# A nanobody against a fatty acid-binding protein from Tyrophagus putrescentiae

The target, a mite fatty acid-binding protein, had this sequence: MVQLNGSYKLEKSDNFDAFLKELGVNFVTRNLAKSASPTVEVIVDGDSYTIKTSSTLKNSEIKFKLGEEFEEDRADGKKVQTSVTKEGDNKLVQVQKGDKPVTIVREFSEEGLTVTATVNGVTSVRFYKRQ

We began with this nanobody: QVQLQESGGGLVQAGDSLRLSCTTSGSILRKYLMGWFRQAPGEEREFGASINPGGGTLYADSVKGRFTISRDNAKNTVYLQMNSLKAEDTAVYYCAALKYLFGASSDDDVYWGQGTQVTVSS

Computed backbone of the complex, before any changes:
């Protein structure tokens, strides 16, 4: 059983600029995001989750219960309805609804956290090393 | 509405230092993220350095340790101190201002200066 609780530091990033561009994020923000190295903190309490992302650019936080919709502020400036489900013991699947649906898959391992985000067929993969 | 004017560019030799200034049309430095971007001929404009309203800074890997962004809120001016200049730093340097980093996605929320040329000869 993989421990989900923990702190994870960005180590590798693939295609994130293209993903943000497809999402509609402005040029300046995309370029700043390329230079950022955020830390993700995951806190699990039963079926309740808190995922905090911190960097020199922005600190953000989502709190949710599995299967329950919540409103999320997205990087493109829109508020979207989001839900998160769990697959097996190591995978969280987040779906952001709206005119540009986004799927975010968080896969946990002993090494860290792999985040795969897709919008309109454009996929970004980012790996965060377990701290 | 927001106007930005860069100055301080010029021709220098590799290893030299140069300081760029960006003067803003109003008292925006406590509300806007300010950044320096650069564009070499035939290249896309690329991020160099930024300073957020709280004073936090961020640097591209290509300039980290050599460039320093700073500001003087009383003078409505952002600076880029460039040390140990290399030929590859040759570019037009642009000041940018962004009111909302996240939560806003309109290109109308980004203001650019006209740019100042920096040329580094080897």
């Amino acid at each position: 059983m993989v421990q989900l609780n923990g702190s994870y530091k960005l180590e590798k990033s693939d295609n994130f600029d293209a993903f943000l561009k497809e999402l509609g994020v402005n040029f300046v923000t995309r370029n700043l995001a390329k230079s950022a190295s955020p830390t993700v903190e995951v806190i699990v309490d039963g079926d309740s989750y808190t995922i905090k992302t911190s960097s020199t650019l922005k600190n953000s936080e989502i709190k949710f219960k599995l299967g329950e919709e919540f409103e999320e502020d997205r990087a493109d400036g829109k508020k979207v309805q989001t839900s998160v489900t769990k697959e097996g013991d190591n995978k969280l699947v987040q779906v952001q609804k709206g005119d540009k649906p986004v799927t975010i898959v968080r896969e946990f391992s002993e090494e860290g956290l792999t985040v795969t985000a897709t919008v309109n067929g454009v996929t970004s993969v980012r790996f965060y090393k377990r701290q | 509405q927001v106007q930005l004017q860069e100055s301080g560019g010029g021709l220098v030799q590799a290893g030299d230092s140069l300081r760029l200034s960006c003067t803003t049309s109003g008292s925006i430095l406590r509300k806007y993220l300010m950044g320096w971007f650069r564009q070499a001929p035939g290249e896309e404009r690329e991020f160099g350095a930024s300073i957020n309203p709280g004073g936090g800074t961020l640097y591209a890997d290509s300039v980290k340790g050599r460039f320093t962004i700073s500001r003087d809120n009383a003078k409505n001016t952002v600076y880029l101190q460039m040390n140990s200049l290399k030929a590859e730093d040759t570019a037009v340097y642009y000041c940018a201002a962004l009111k909302y980093l996240f939560g806003a996605s309109s290109d109308d929320d980004v203001y650019w200066g006209q740019g100042t040329q920096v040329t580094v000869s080897s």

The site comprised the target's helical stretch from Phe27 to Ser35 and nearby loop and strand residues, including Asn26, Leu57, Lys58 and Ala75 to Gly77. The nanobody covered the helical part with framework residues Phe37, Phe47 and Trp112, while CDR2 lay against target Leu32 and CDR3 reached across Thr29. Numbering ran sequentially along each chain, without an antibody scheme.

All structures and binding effects came from modelling, and experiments might show otherwise. Each mutant was built on, and compared with, the best design so far, which we call the reference.

## L98I/G103A/A104S

With L98I/G103A/A104S in CDR3, predicted affinity was higher. Binder Ile98 rested on target Val28, as leucine had, and Ala103, like the glycine, only grazed the target. Ser104, however, made a backbone-to-backbone hydrogen bond with target Asp76, which alanine had merely brushed. The loop may have sat better, though no single replacement could be credited. This mutant became the reference.

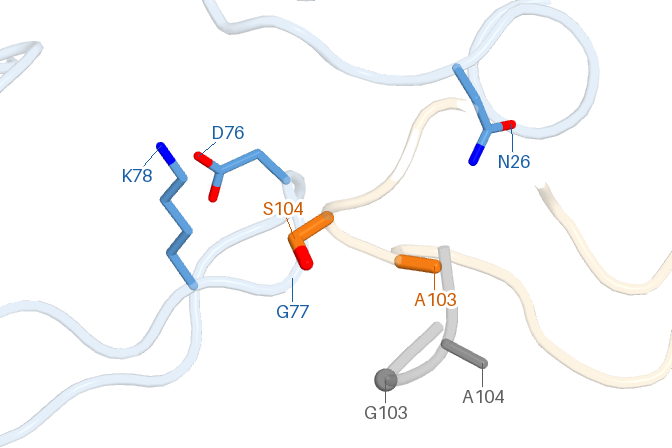
G103A and A104S near target Asn26, Asp76, Gly77 and Lys78, with the old binder laid onto the new pose, old side chains gray, new ones orange and target residues blue. Each close-up shows one of several predicted models, with close polar atoms joined by dashes; the text goes by what most predictions agree on, which may be fewer bonds.

## L101F

The CDR3 mutant L101F was predicted to bind more weakly and was dropped. Binder Leu101 had packed against target Thr29, Leu32 and Leu57. Phenylalanine traded Leu32 for Lys58, and the bond from binder Ser104 to target Asp76 disappeared. A rigid ring probably fitted this spot less well than a branched aliphatic chain.

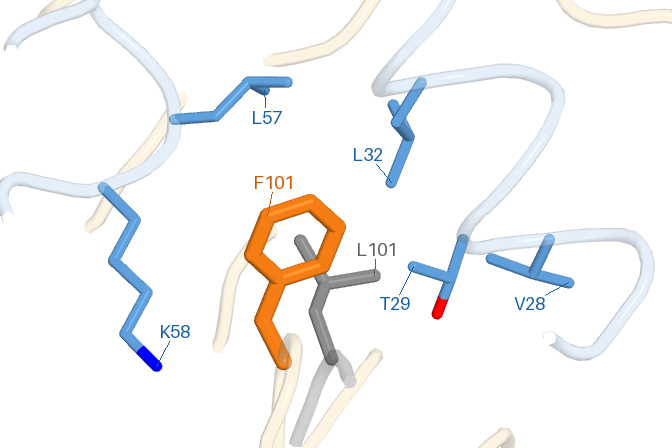
L101F beside target Val28, Thr29, Leu32, Leu57 and Lys58.

## F102K

Next door, F102K left predicted affinity about the same. Binder Phe102 had lain against target Thr29, Lys58 and Ala75, with its backbone hydrogen-bonded to Thr29 and Gly77. Lysine held no lasting contact, and binder Leu101 and Ser104 lost interactions too. The contacts did not explain why this cost so little. We kept phenylalanine.

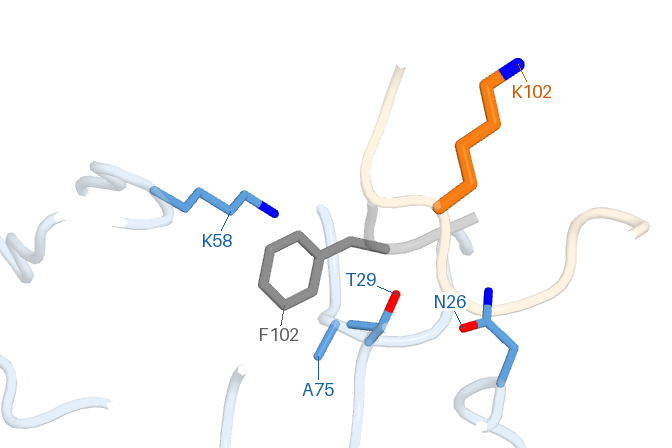
F102K with target Asn26, Thr29, Lys58 and Ala75.

## Y59R/F102P

Predicted affinity fell with Y59R/F102P, so the reference stood. In CDR2, arginine only skimmed target Ser35, as tyrosine had. Binder Pro102 gave up phenylalanine's packing and hydrogen bonds, and the link to target Asp76 shifted from binder Ser104 to Ser105. Proline lacks a backbone NH and may have distorted the loop, but the arginine could also have been responsible.

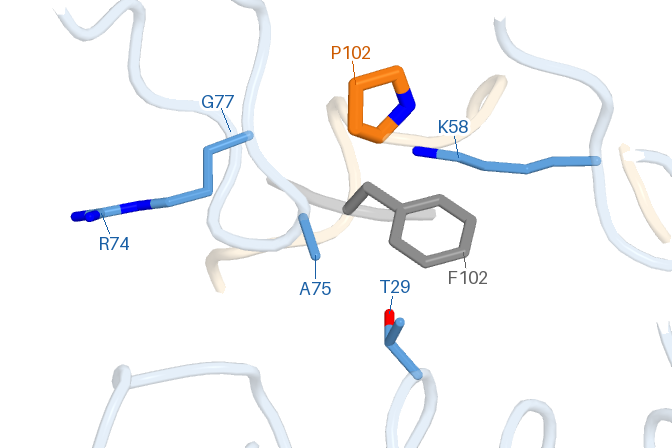
F102P near target Thr29, Lys58, Arg74, Ala75 and Gly77.

## Y100K

Y100K, in CDR3, was predicted to bind more tightly and became the reference. The tyrosine had made no stable contact, whereas the backbone of Lys100 hydrogen-bonded to target Asn26. Binder Leu101 now reached target Val28, and binder Ala103 made backbone bonds with target Asn26 and Ala75. With no salt bridge from the lysine, the benefit seemed to come from a better-seated loop.

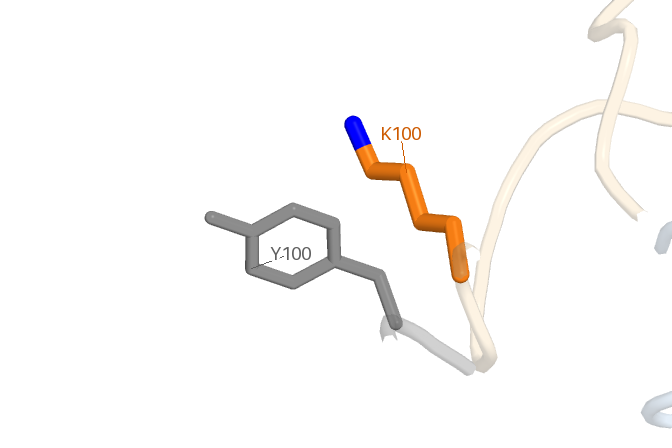
Y100K, with no target residue near enough to be drawn.

## K31I

In CDR1, K31I made no clear difference to predicted affinity. Neither side chain engaged the target. Backbone bonds from binder Ala103 to target Asn26 and Ala75, and from binder Ser105 to target Gly24, vanished without evident cost. Lysine stayed.

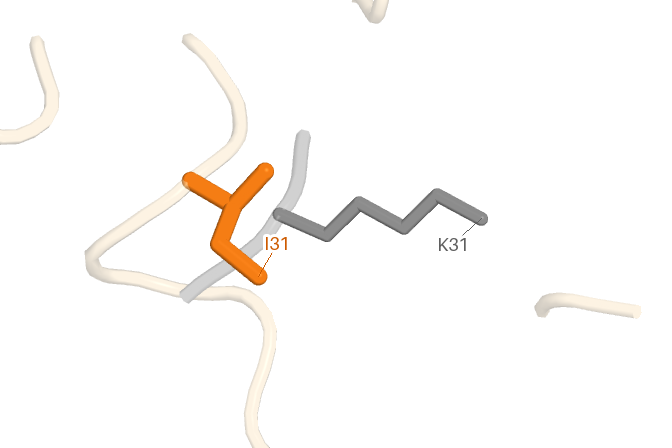
K31I, with no target residue close enough to show.

## I98H

I98H lowered predicted affinity and was set aside. Histidine still touched target Val28, but binder Leu101 lost its hold on that residue. Leucine and isoleucine had both offered this valine a nonpolar partner, and a polar ring was presumably a poorer match.

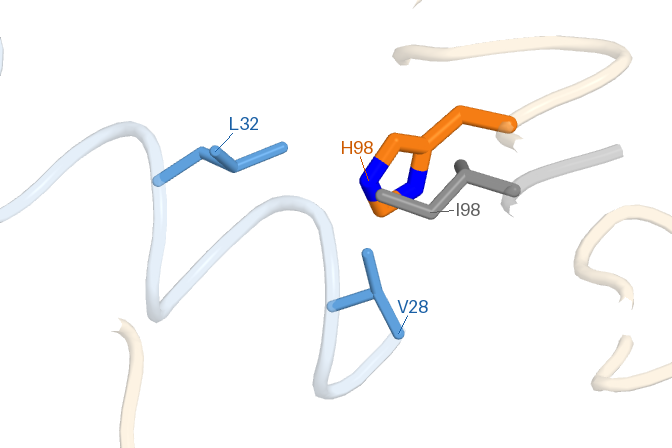
I98H beside target Val28 and Leu32.

## L58H/A103H

The L58H/A103H mutant was predicted to bind more weakly, and we kept neither replacement. In CDR2, Leu58 had covered target Leu32 and Ser35; histidine left Leu32 for Ser35 and Ala36. In CDR3, His103 lost alanine's backbone bonds to target Asn26 and Ala75. Either lost hydrophobic packing or crowding in the loop could have mattered.

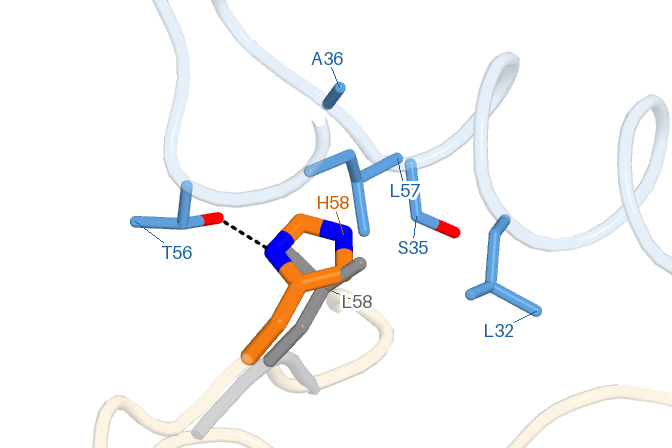
L58H with target Leu32, Ser35, Ala36, Thr56 and Leu57.

## L101W/S104M

For L101W/S104M, predicted affinity was lower, leaving the reference in place. Binder Trp101 hydrogen-bonded to target Thr29 and Leu57 but abandoned leucine's packing on Val28, Thr29 and Leu32. Binder Met104 engaged target Asn26 instead of Asp76, and binder Phe102 came away from target Thr29. As with L101F, an aromatic ring had lost target Leu32, suggesting a poor fit, although methionine's share was unknown.

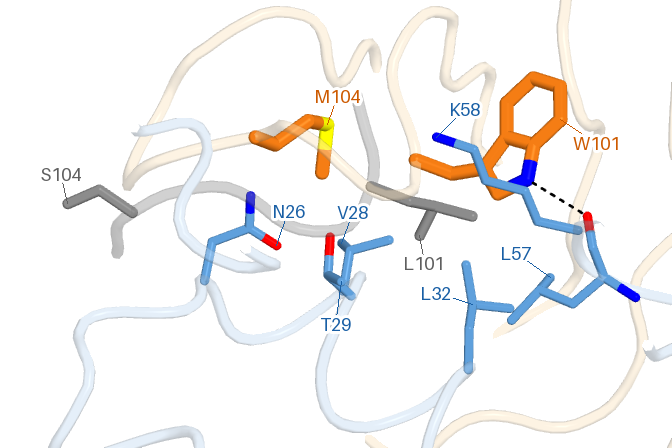
L101W and S104M near target Asn26, Val28, Thr29, Leu32, Leu57 and Lys58, with the old binder laid onto the new pose.

## Y59D/F102L/D109N

Weaker binding was predicted for Y59D/F102L/D109N, which was discarded. Binder Asp59, like tyrosine, hardly met target Ser35. Binder Leu102 replaced phenylalanine's broad contacts with a backbone bond to target Asn26. In CDR3, Asp109 had hydrogen-bonded to that same Asn26, but Asn109 did not. Since F102K had been tolerated, losing the ring alone was not a convincing explanation.

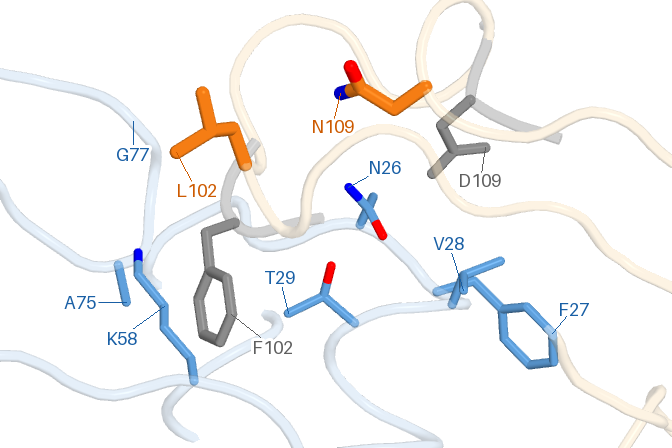
F102L and D109N with target Asn26, Phe27, Val28, Thr29, Lys58, Ala75 and Gly77.

## T57L/S105D

T57L/S105D raised predicted affinity and became the reference. Binder position 57, in CDR2, only grazed target Thr56 before and after. In CDR3, Asp105 kept serine's backbone bond to target Gly24, and added packing on Asn26, a hydrogen bond to the Phe27 backbone and a salt bridge with Arg30. A carboxylate suits both an exposed backbone NH and an arginine, making aspartate the likelier contributor, though it was never tested alone.

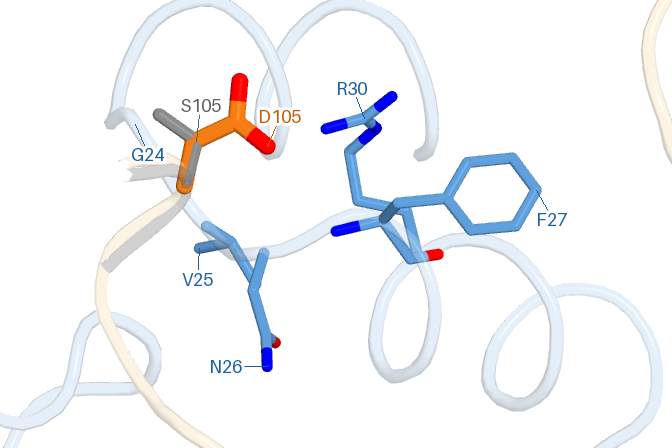
S105D beside target Gly24, Val25, Asn26, Phe27 and Arg30.

## K31I on the new reference

Here K31I again left predicted affinity essentially unchanged. Binder position 31 stayed out of contact, and although nearby Leu33 gained packing on target Leu32, the replacement was not adopted.

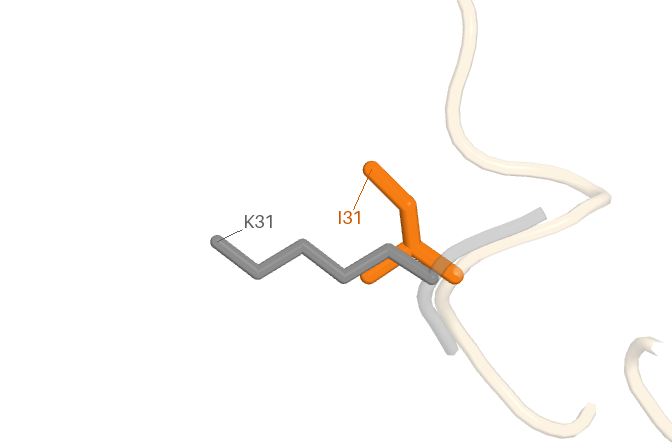
K31I, with no target residue within drawing range.

## L29F/N52T/P53S

L29F/N52T/P53S was predicted to bind about as tightly as the reference, which we retained. Binder positions 29 in CDR1 and 53 in CDR2 made no persistent contact with either side chain, and Thr52 lost asparagine's faint touch on target Thr56. An added bond from the binder's Ala103 backbone to target Asn26 brought no clear benefit.

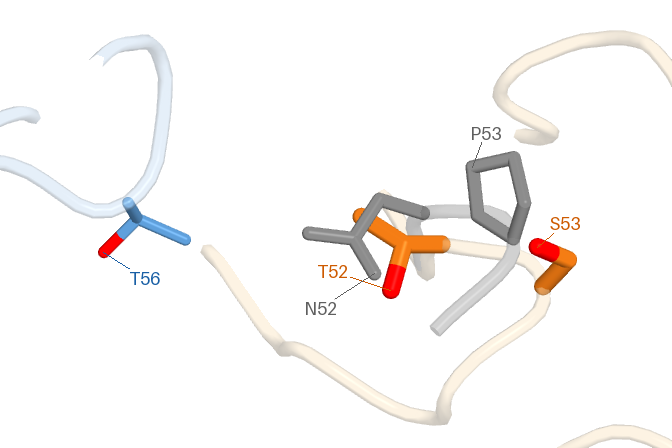
N52T and P53S near target Thr56.

## N52T

On its own, N52T gave similar predicted affinity and was not kept. Threonine, like asparagine, just brushed target Thr56, while binder Leu33 picked up target Leu32. This edge of CDR2 apparently contributed little.

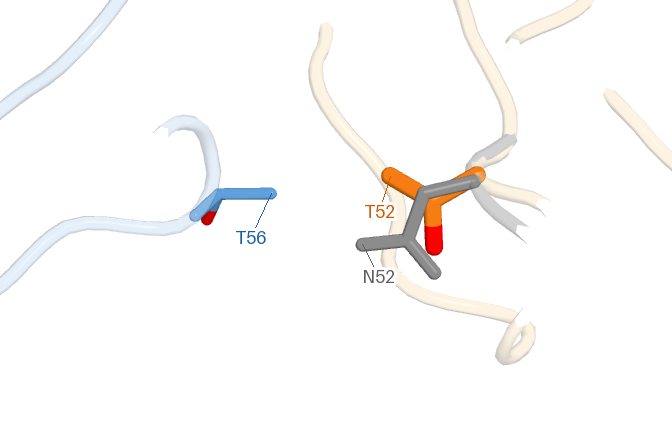
N52T next to target Thr56.

## S50T

Predicted affinity also held steady with S50T in CDR2. Threonine, with its extra methyl group, packed against target Leu32, which serine had scarcely reached. The added contact was evidently too small to matter, and serine remained.

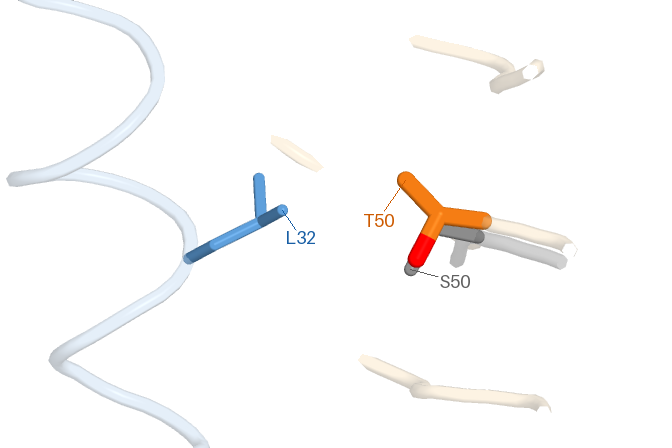
S50T beside target Leu32.

## What the target wanted

The best design carried T57L/L98I/Y100K/G103A/A104S/S105D. Its predicted affinity was far higher than the starting nanobody's, and its interface was modelled with confidence.

Its sequence was: QVQLQESGGGLVQAGDSLRLSCTTSGSILRKYLMGWFRQAPGEEREFGASINPGGGLLYADSVKGRFTISRDNAKNTVYLQMNSLKAEDTAVYYCAAIKKLFASDSDDDVYWGQGTQVTVSS

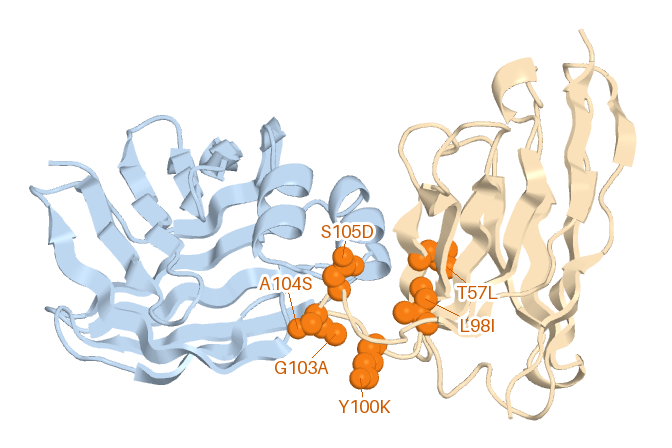
The final complex, with the target pale blue, the binder pale orange and side chains that differ from the start as orange spheres.

The predictions favored a nonpolar cover for target Phe27, Val28 and Leu32. The binder supplied it through framework aromatics Phe37, Phe47 and Trp112, which were never varied, and aliphatic Leu58, Ile98, Leu101 and Val110. Binder Phe102 spanned target Thr29, Leu57, Lys58 and Ala75, although lysine was tolerated in its place.

Beside that patch, the predictions favored a CDR3 that could hydrogen-bond through its backbone to target Gly24, Asn26, Ala75 and Asp76. That went with lysine at binder position 100, small residues at 103 and 104, and aspartates at 105 and 109, facing target Arg30 and Asn26 respectively.

The clearest things to avoid were histidine at binder position 98 and an aromatic ring at 101. Histidines at 58 and 103, methionine at 104, proline or leucine at 102, charges at 59 and asparagine at 109 were suspect only as parts of combinations. The replacements tried in CDR1 and at binder positions 50, 52 and 53 offered no clear predicted gain.